# Mutating a nanobody against ferrous iron transport protein A

The target was ferrous iron transport protein A from a Flavobacteriaceae bacterium.

Target sequence: MKKLSQLKVGERATIASFEEDAVPVKLLELGCLPGNQIVLHSIAPLKDPICVELEGSQIAIRRETAVRIFVETV

Starting nanobody, numbered sequentially along the chain: QVQLQESGGGLVQPGGSLRLSCAASGSFSRPYYAGWYRQDPGKGRELVALIANDGMRVYAGSVKGRFTISRDNAKNTVYLEMSSLKPEDTAVYYCNAKFLLRSGSREKFWGQGTQVTVSS

A model of the two together, with the target as the first chain:
């Protein structure tokens, strides 16, 4: 189990959990929910934000959010 | 397969209360989350409340302080206690949940919906 912020580009994981109030409702509606797969597409130059693929869409996630989302890798 | 059965909807006056239930039946290894979405005619579904498998709860800003989500694992049932209901809470409420099935698949399920109408 590791943080979303710890994925490497191209790495696939399943969202396992997140800290209370860590994920904005808008991201939940886009599919940032336990059990969904997430793939890291890119990291901005200052490591914030990260760009992920989630439910078929590419989404930017702030680092302060990504450190509070926990994932399971293969 | 998992089936979700909603109940508890109905007509209520402003300021009233309702309790929605969503009972899950079928074969699964682990729930990931369960929750409630609602839909006005002609609009998409919006998240109302969600409870994750670890017990964490999330609420839409428009319902915080008025709605409470809870879970009874022995009955595989999720509840939404709605209080201080307003006309703008009128919608079809859908149960949504995601499970790890015994097949190893991660599948999302929706209930049929239950109508909540808040009107004098």
């Amino acid at each position: 189990m590791k943080k979303l912020s710890q994925l490497k580009v191209g790495e696939r994981a399943t969202i396992a959990s997140f800290e209370e109030d860590a994920v904005p409702v808008k991201l939940l509606e886009l599919g940032c929910l336990p059990g969904n797969q997430i793939v890291l597409h890119s990291i901005a130059p200052l490591k914030d934000p990260i760009c992920v693929e989630l439910e078929g869409s590419q989404i930017a996630i702030r680092r302060e959010t990504a450190v509070r989302i926990f994932v399971e890798t293969v | 397969q998992v089936q979700l059965q909603e109940s508890g909807g109905g007509l209520v006056q402003p300021g009233g209360s309702l309790r929605l239930s969503c009972a899950a039946s079928g074969s699964f290894s682990r729930p990931y989350y369960a929750g409630w979405y609602r839909q006005d005619p002609g609009k998409g579904r919006e998240l109302v409340a969600l409870i994750a498998n670890d017990g964490m709860r999330v609420y839409a800003g428009s319902v915080k302080g008025r709605f409470t989500i809870s879970r009874d694992n022995a009955k595989n049932t999720v509840y939404l206690e709605m209080s201080s209901l307003k006309p703008e809470d009128t919608a079809v409420y859908y149960c949504n949940a995601k499970f790890l099935l015994r097949s190893g698949s991660r599948e999302k399920f929706w209930g049929q919906g239950t109508q909540v109408t808040v009107s004098s």

All structures and effects on binding were predicted by computation, and none was measured.

## Variant 1: K98Y

K98Y was flagged as probably binding more loosely than the baseline, which was the starting design. The binder's Lys98, in CDR3, had packed against target Gly35 and hydrogen-bonded to its backbone and to target Asn36. The variant could not be placed reliably on the target. A rigid tyrosine ring was plausibly a poor substitute for a flexible chain with a hydrogen-bond donor at its tip.

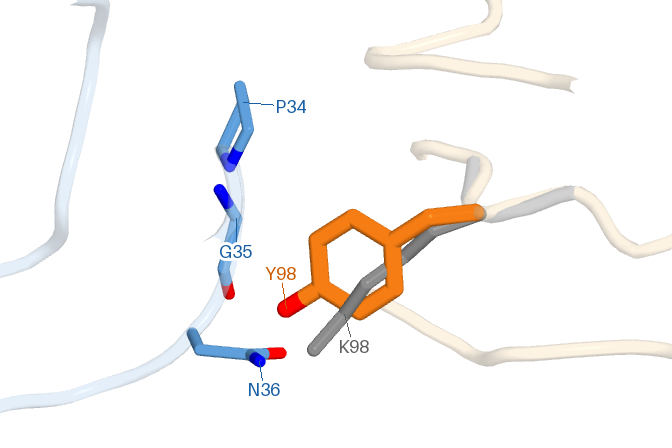
K98Y overlaid on the baseline pose, with the old side chain gray, the new one orange and target Pro34, Gly35 and Asn36 blue. Here and below, any dashes link polar atoms that lie close in one sampled model; the text goes by what most predictions agree on, which may be fewer bonds.

## Variant 2: Y32W

If Y32W went ahead, the baseline was expected to remain the better binder. Tyr32, in the binder's CDR1, had rested on target Pro34 and Gly35, a loop segment whose proline ring and bare backbone offered a natural seat for an aromatic face. The tryptophan's placement was uncertain, but its larger ring system may have been too bulky. Tyr32 stayed.

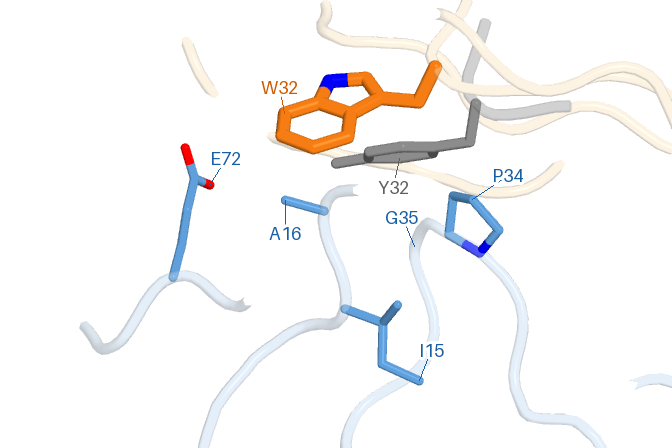
Y32W with target Ile15, Ala16, Pro34, Gly35 and Glu72.

## Variant 3: Y32M, V58F and K98N

Together, Y32M, V58F and K98N decreased the binder's predicted affinity and were dropped. In the baseline, Tyr32 and Lys98 had engaged the target's Pro34 to Asn36 stretch, while Val58 in CDR2 had met target Leu28. Removing a ring, enlarging the valine or shortening the lysine could each have hurt. No dependable structure emerged, and the loss could not be assigned to any one mutation.

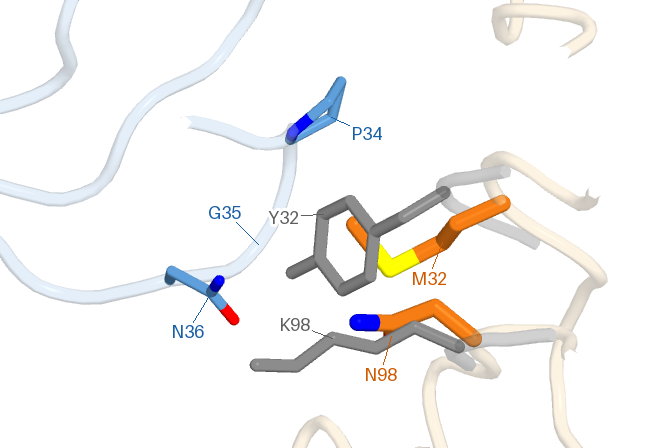
K98N and Y32M overlaid on the baseline pose, with target Pro34, Gly35 and Asn36.

## Variant 4: L50V

Carrying L50V, the modelled complex appeared about as stable as the baseline, which was kept. The binder's Leu50, in CDR2, had only grazed target Leu33, so shortening it perhaps sacrificed little. That reading was tentative, because the variant's position on the target was unresolved.

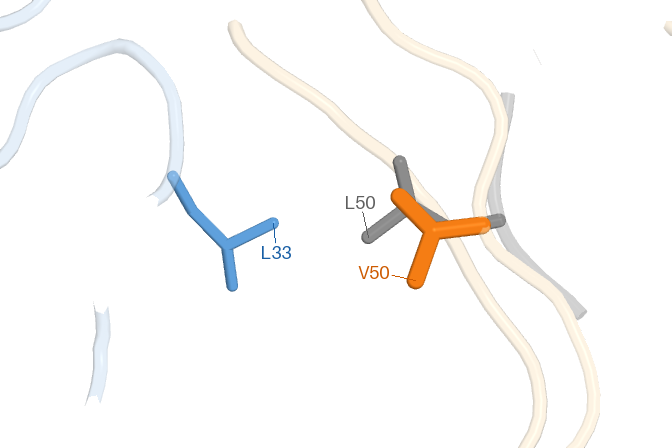
L50V with target Leu33.

## Variant 5: Y32M

For Y32M alone, the predicted binding verdict was unfavorable, and the binder kept Tyr32. Its ring had covered target Pro34 and Gly35, whereas the methionine's contacts could not be established. Taken with Y32W, this suggested that hydrophobicity was not enough here, and that a flat ring of moderate size fitted best.

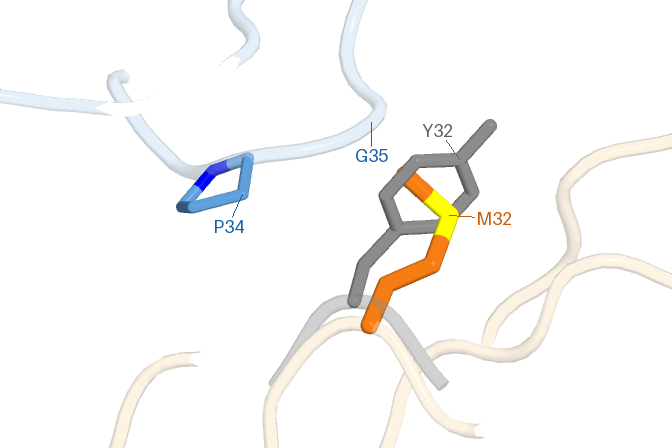
Y32M overlaid on the baseline pose, with target Pro34 and Gly35.

## Variant 6: Y32F and A34T

Y32F with A34T was predicted to bind more tightly, and the pair became the new baseline. In CDR1, Phe32 lay against target Pro34 and Gly35 as the tyrosine had, and neither alanine nor threonine at binder position 34 touched the target steadily.

The contacts changed elsewhere. The binder's framework Leu47 gained packing against target Glu29, its Arg106 exchanged packing on target Gly35 for a hydrogen bond to Thr14, and its Lys108 formed a salt bridge with target Glu55. The nanobody may have settled differently on the target, though this variant could not show which mutation was responsible.

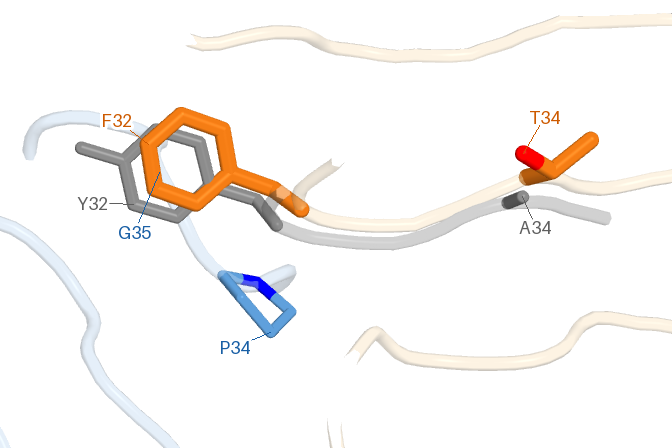
Y32F and A34T with target Pro34 and Gly35.

## Variant 7: Y33F

With Y33F in place, the baseline was expected to be the better binder, so the mutation was dropped. The binder's Tyr33, in CDR1, had packed against target Leu33 and Pro34. Phenylalanine lacks only the hydroxyl, which implied that this group mattered. The contacts did not say why: they included no hydrogen bond from Tyr33 to the target, and the variant's pose was uncertain.

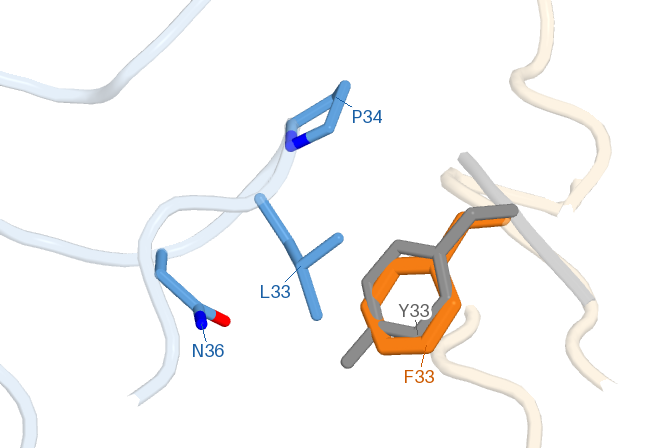
Y33F with target Leu33, Pro34 and Asn36.

## Variant 8: F32P, Y33N and R106K

Within the binder, F32P, Y33N and R106K together greatly decreased predicted affinity and were discarded. They removed the CDR1 rings that had covered target Leu33, Pro34 and Gly35, along with the CDR3 arginine that had hydrogen-bonded to target Thr14. Proline might also have distorted CDR1 by restricting its backbone. The complex could not be modelled confidently, and the individual costs remained unknown.

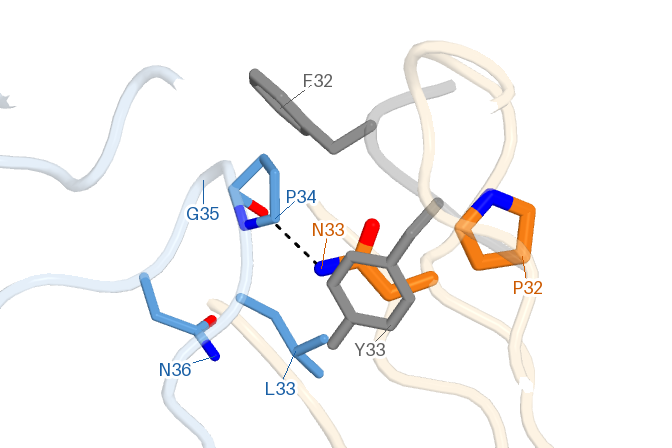
Y33N and F32P with target Leu33, Pro34, Gly35 and Asn36.

## Variant 9: Y33D

Carrying Y33D, the modelled complex appeared far less stable than the baseline. No trustworthy pose was obtained, but aspartate would have brought a short, charged side chain to where the binder's ring had met the nonpolar target residues Leu33 and Pro34. Lost packing and the cost of burying a charge could explain why it fared worse than phenylalanine. Tyr33 was retained.

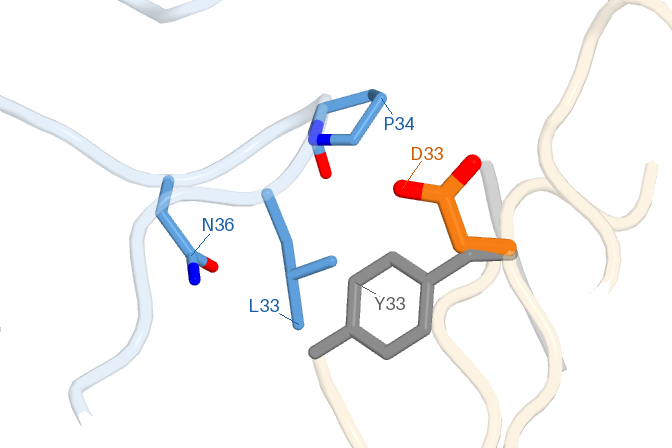
Y33D overlaid on the baseline pose, with target Leu33, Pro34 and Asn36.

## Variant 10: F32H and M56Y

For F32H with M56Y, the computed binding verdict was unfavorable, and neither was kept. The binder's Phe32 had lain on target Pro34 and Gly35, and its CDR2 Met56 on target Phe18 and Glu20. Histidine is more polar than phenylalanine, and tyrosine is less adaptable than methionine. Either difference could have spoiled the packing, but the new contacts were too uncertain to interpret.

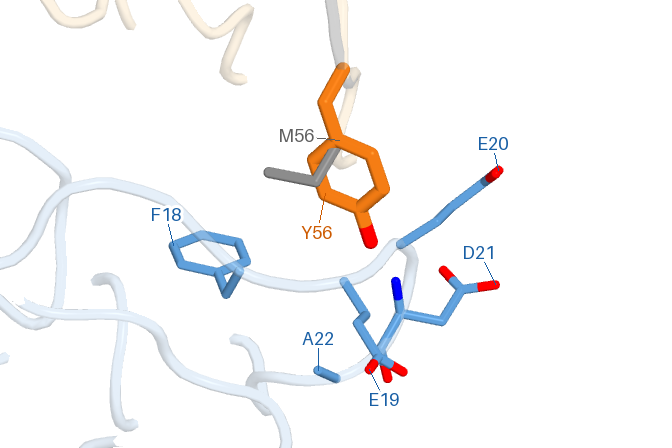
M56Y overlaid on the baseline pose, with target Phe18 through Ala22.

## Variant 11: A52L

A52L was flagged as probably far tighter in predicted binding, and it entered the baseline. The binder's Ala52, in CDR2, had made no lasting contact with the target, whereas Leu52 reached target Phe18 and Pro34. The longer side chain apparently filled unused hydrophobic space, joining the patch contacted by binder Met56 to the one beneath CDR1.

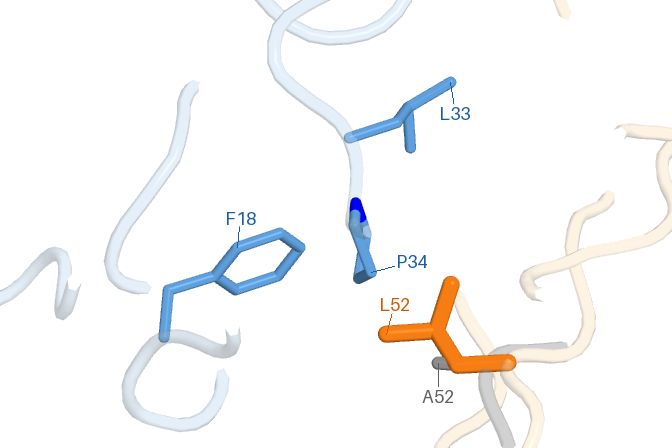
A52L with target Phe18, Leu33 and Pro34.

## Variant 12: L50V

If L50V went ahead in this background, the variant was expected to outperform the baseline, so it was adopted. The binder's Leu50 by now packed against target Leu33, and Val50 did likewise, so the contacts did not explain the gain. The smaller valine may have fitted better alongside the new Leu52. The same mutation had been neutral in variant 4, a reminder that a substitution's value can depend on the rest of the sequence.

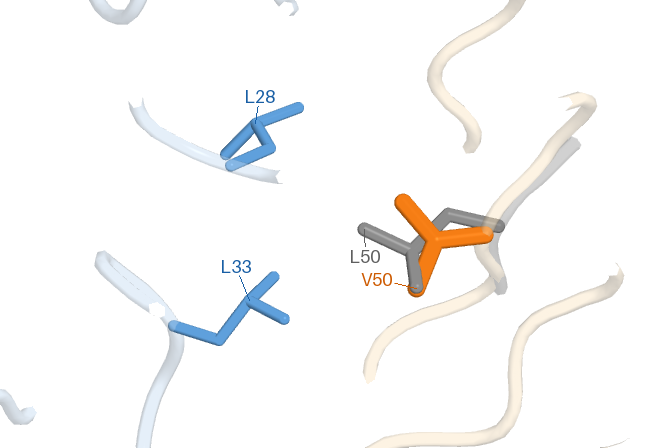
L50V with target Leu28 and Leu33.

## Variant 13: R102L

Within the binder, R102L did not appreciably alter predicted affinity and was not kept. Neither arginine nor leucine at this CDR3 position held a steady contact with the target. Trading a charge for a hydrophobic group presumably mattered little without a partner to meet.

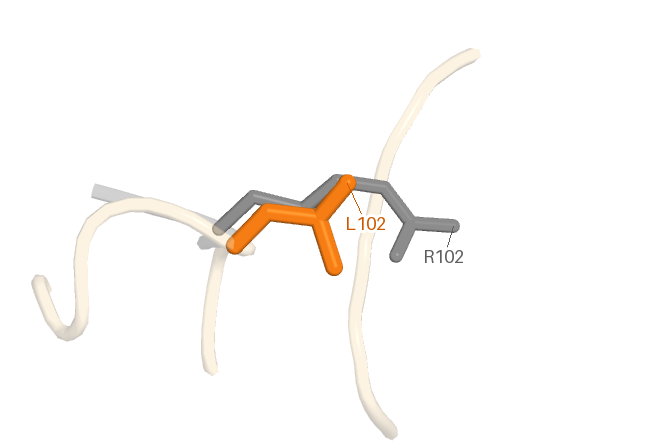
R102L, with no target residue close enough to be drawn.

## Variant 14: V58M

Carrying V58M, the modelled complex appeared about as stable as the baseline, which stayed unchanged. The binder's Val58 had touched target Leu28, and Met58 kept that contact while extending to target Phe18. The added packing may have been offset by the cost of ordering a more flexible side chain.

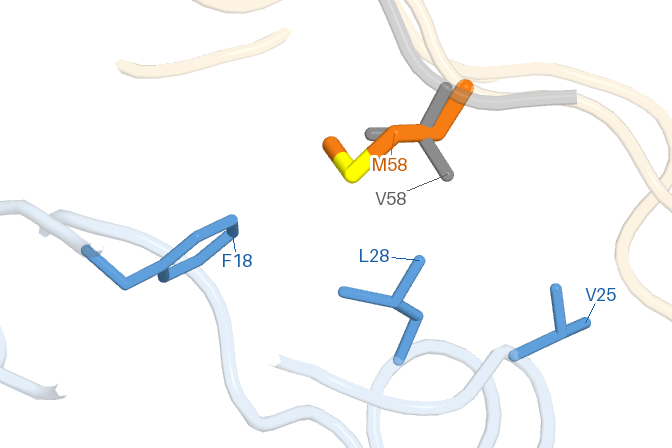
V58M with target Phe18, Val25 and Leu28.

## Variant 15: N53R

For N53R, the predicted binding verdict was neutral, and the baseline stood. Although this CDR2 position adjoined the binder's Leu52, neither asparagine nor arginine engaged the target consistently. The extra length and positive charge seemingly found nothing to pair with.

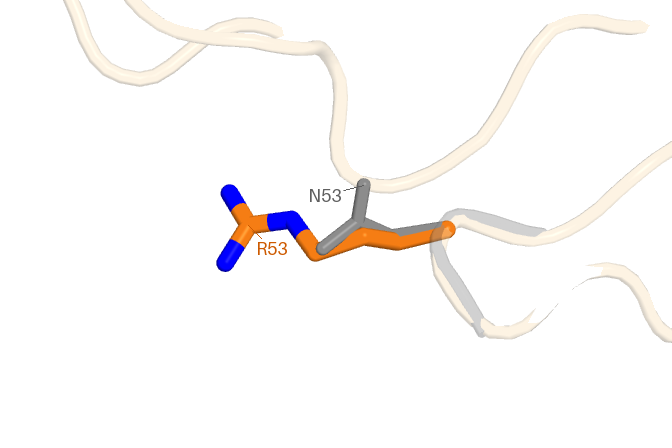
N53R, with no target residue near enough to be shown.

## Variant 16: N53R, D54N and V58M

The combination of N53R, D54N and V58M was predicted to bind more tightly and became the baseline. The binder's Met58 again added target Phe18 to the valine's contact with Leu28, while binder positions 53 and 54 had no steady target partner before or after.

N53R and V58M had each been neutral on the same baseline, which pointed to D54N or to cooperation among the mutations. Adding a positive charge and removing a negative one might have altered the shape or electrostatics of CDR2, but D54N was never tested alone.

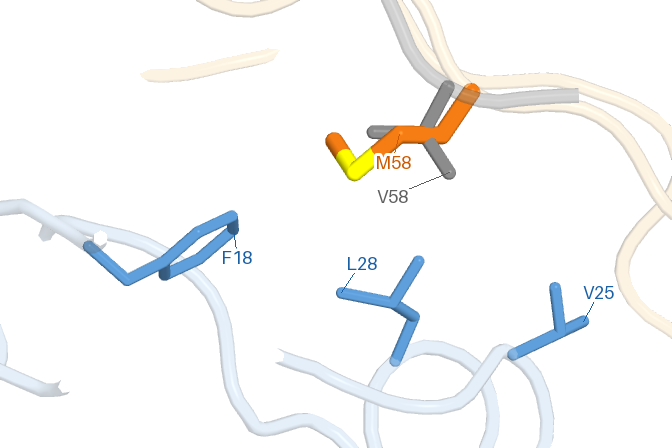
V58M with target Phe18, Val25 and Leu28.

## Variant 17: Y59L

With Y59L in place, the variant was expected to match the baseline as a binder. Tyr59, in the binder's CDR2, had only brushed Val25 on a target helix, and leucine did the same. So marginal a contact probably contributed little with either side chain. Tyr59 stayed.

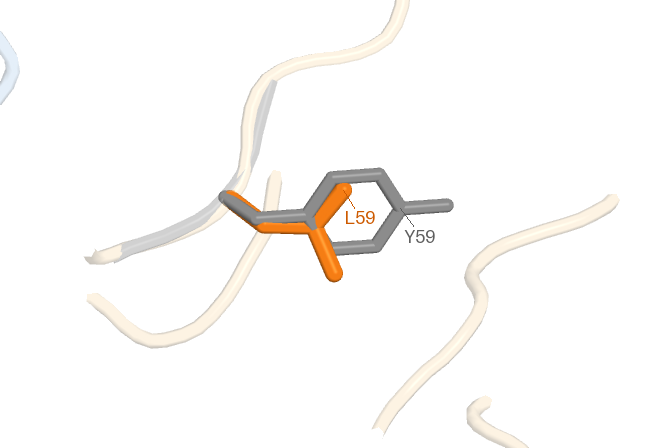
Y59L, with no target residue close enough to be drawn.

## Variant 18: F32Y

Within the binder, F32Y left predicted affinity essentially unchanged, and Phe32 was kept. Both rings lay on target Pro34 and Gly35, so the hydroxyl appeared unimportant here, unlike at binder position 33. This hinted that A34T had contributed to the gain in variant 6, although the background had since changed.

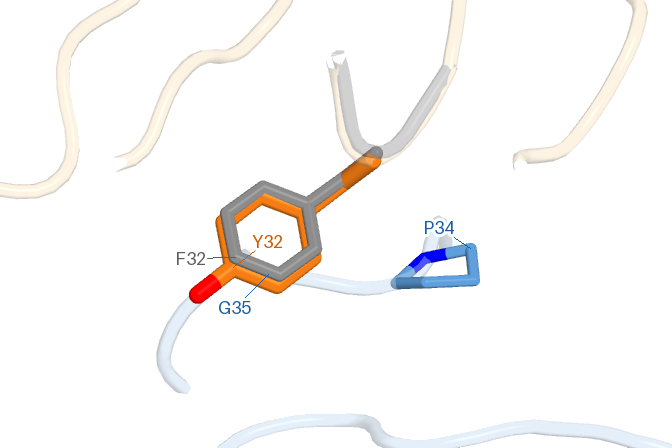
F32Y with target Pro34 and Gly35.

## The final design

The best design was variant 16, which carried Y32F, A34T, L50V, A52L, N53R, D54N and V58M. It was predicted to bind far better than the starting nanobody, and its interface was modelled with confidence.

Final sequence: QVQLQESGGGLVQPGGSLRLSCAASGSFSRPFYTGWYRQDPGKGRELVAVILRNGMRMYAGSVKGRFTISRDNAKNTVYLEMSSLKPEDTAVYYCNAKFLLRSGSREKFWGQGTQVTVSS

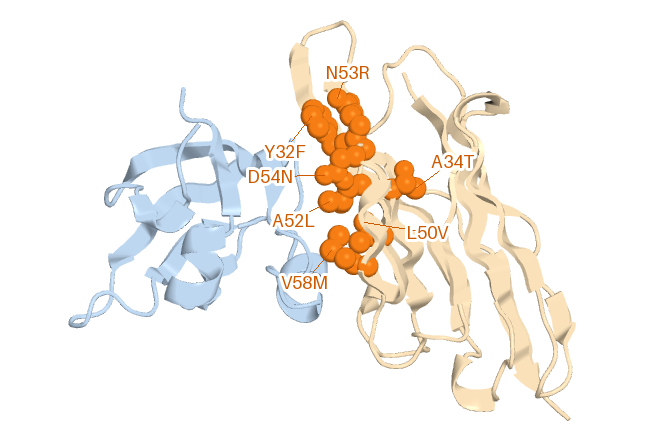
The whole final complex, with the target pale blue, the binder pale orange and the side chains that differ from the start as orange spheres.

## What this target wanted from a binder

The predictions favored hydrophobic coverage of target Phe18, Leu28, Leu33 and Pro34. In the binder's CDR2, leucine at 52 gave the clearest gain from a single mutation, and a compact valine at 50 helped once other changes were present. Binder Met56 and Met58 both met target Phe18, while framework Leu47 packed against target Leu28 and Glu29 and made a backbone hydrogen bond with the latter. The binder's Thr34, Arg53, Asn54 and Met58 were favored only as parts of combinations.

In CDR1, the predictions favored phenylalanine or tyrosine at 32, over target Pro34 and Gly35, and tyrosine at 33, against target Leu33. Long, positively charged CDR3 side chains supplied polar contacts: Lys98 hydrogen-bonded to target Asn36, Arg106 hydrogen-bonded to target Thr14, and Lys108 formed a salt bridge with target Glu55. Of those CDR3 positions, only 98 was tested alone.

The binder substitutions to avoid, on these predictions, were tryptophan or methionine at 32, tyrosine at 98, and phenylalanine or especially aspartate at 33. Single mutations with little or no target contact, at 53, 59 and 102, made no clear difference. Overall, the predictions favored keeping the CDR1 rings and basic CDR3 residues while fitting nonpolar CDR2 side chains to the target's hydrophobic patch.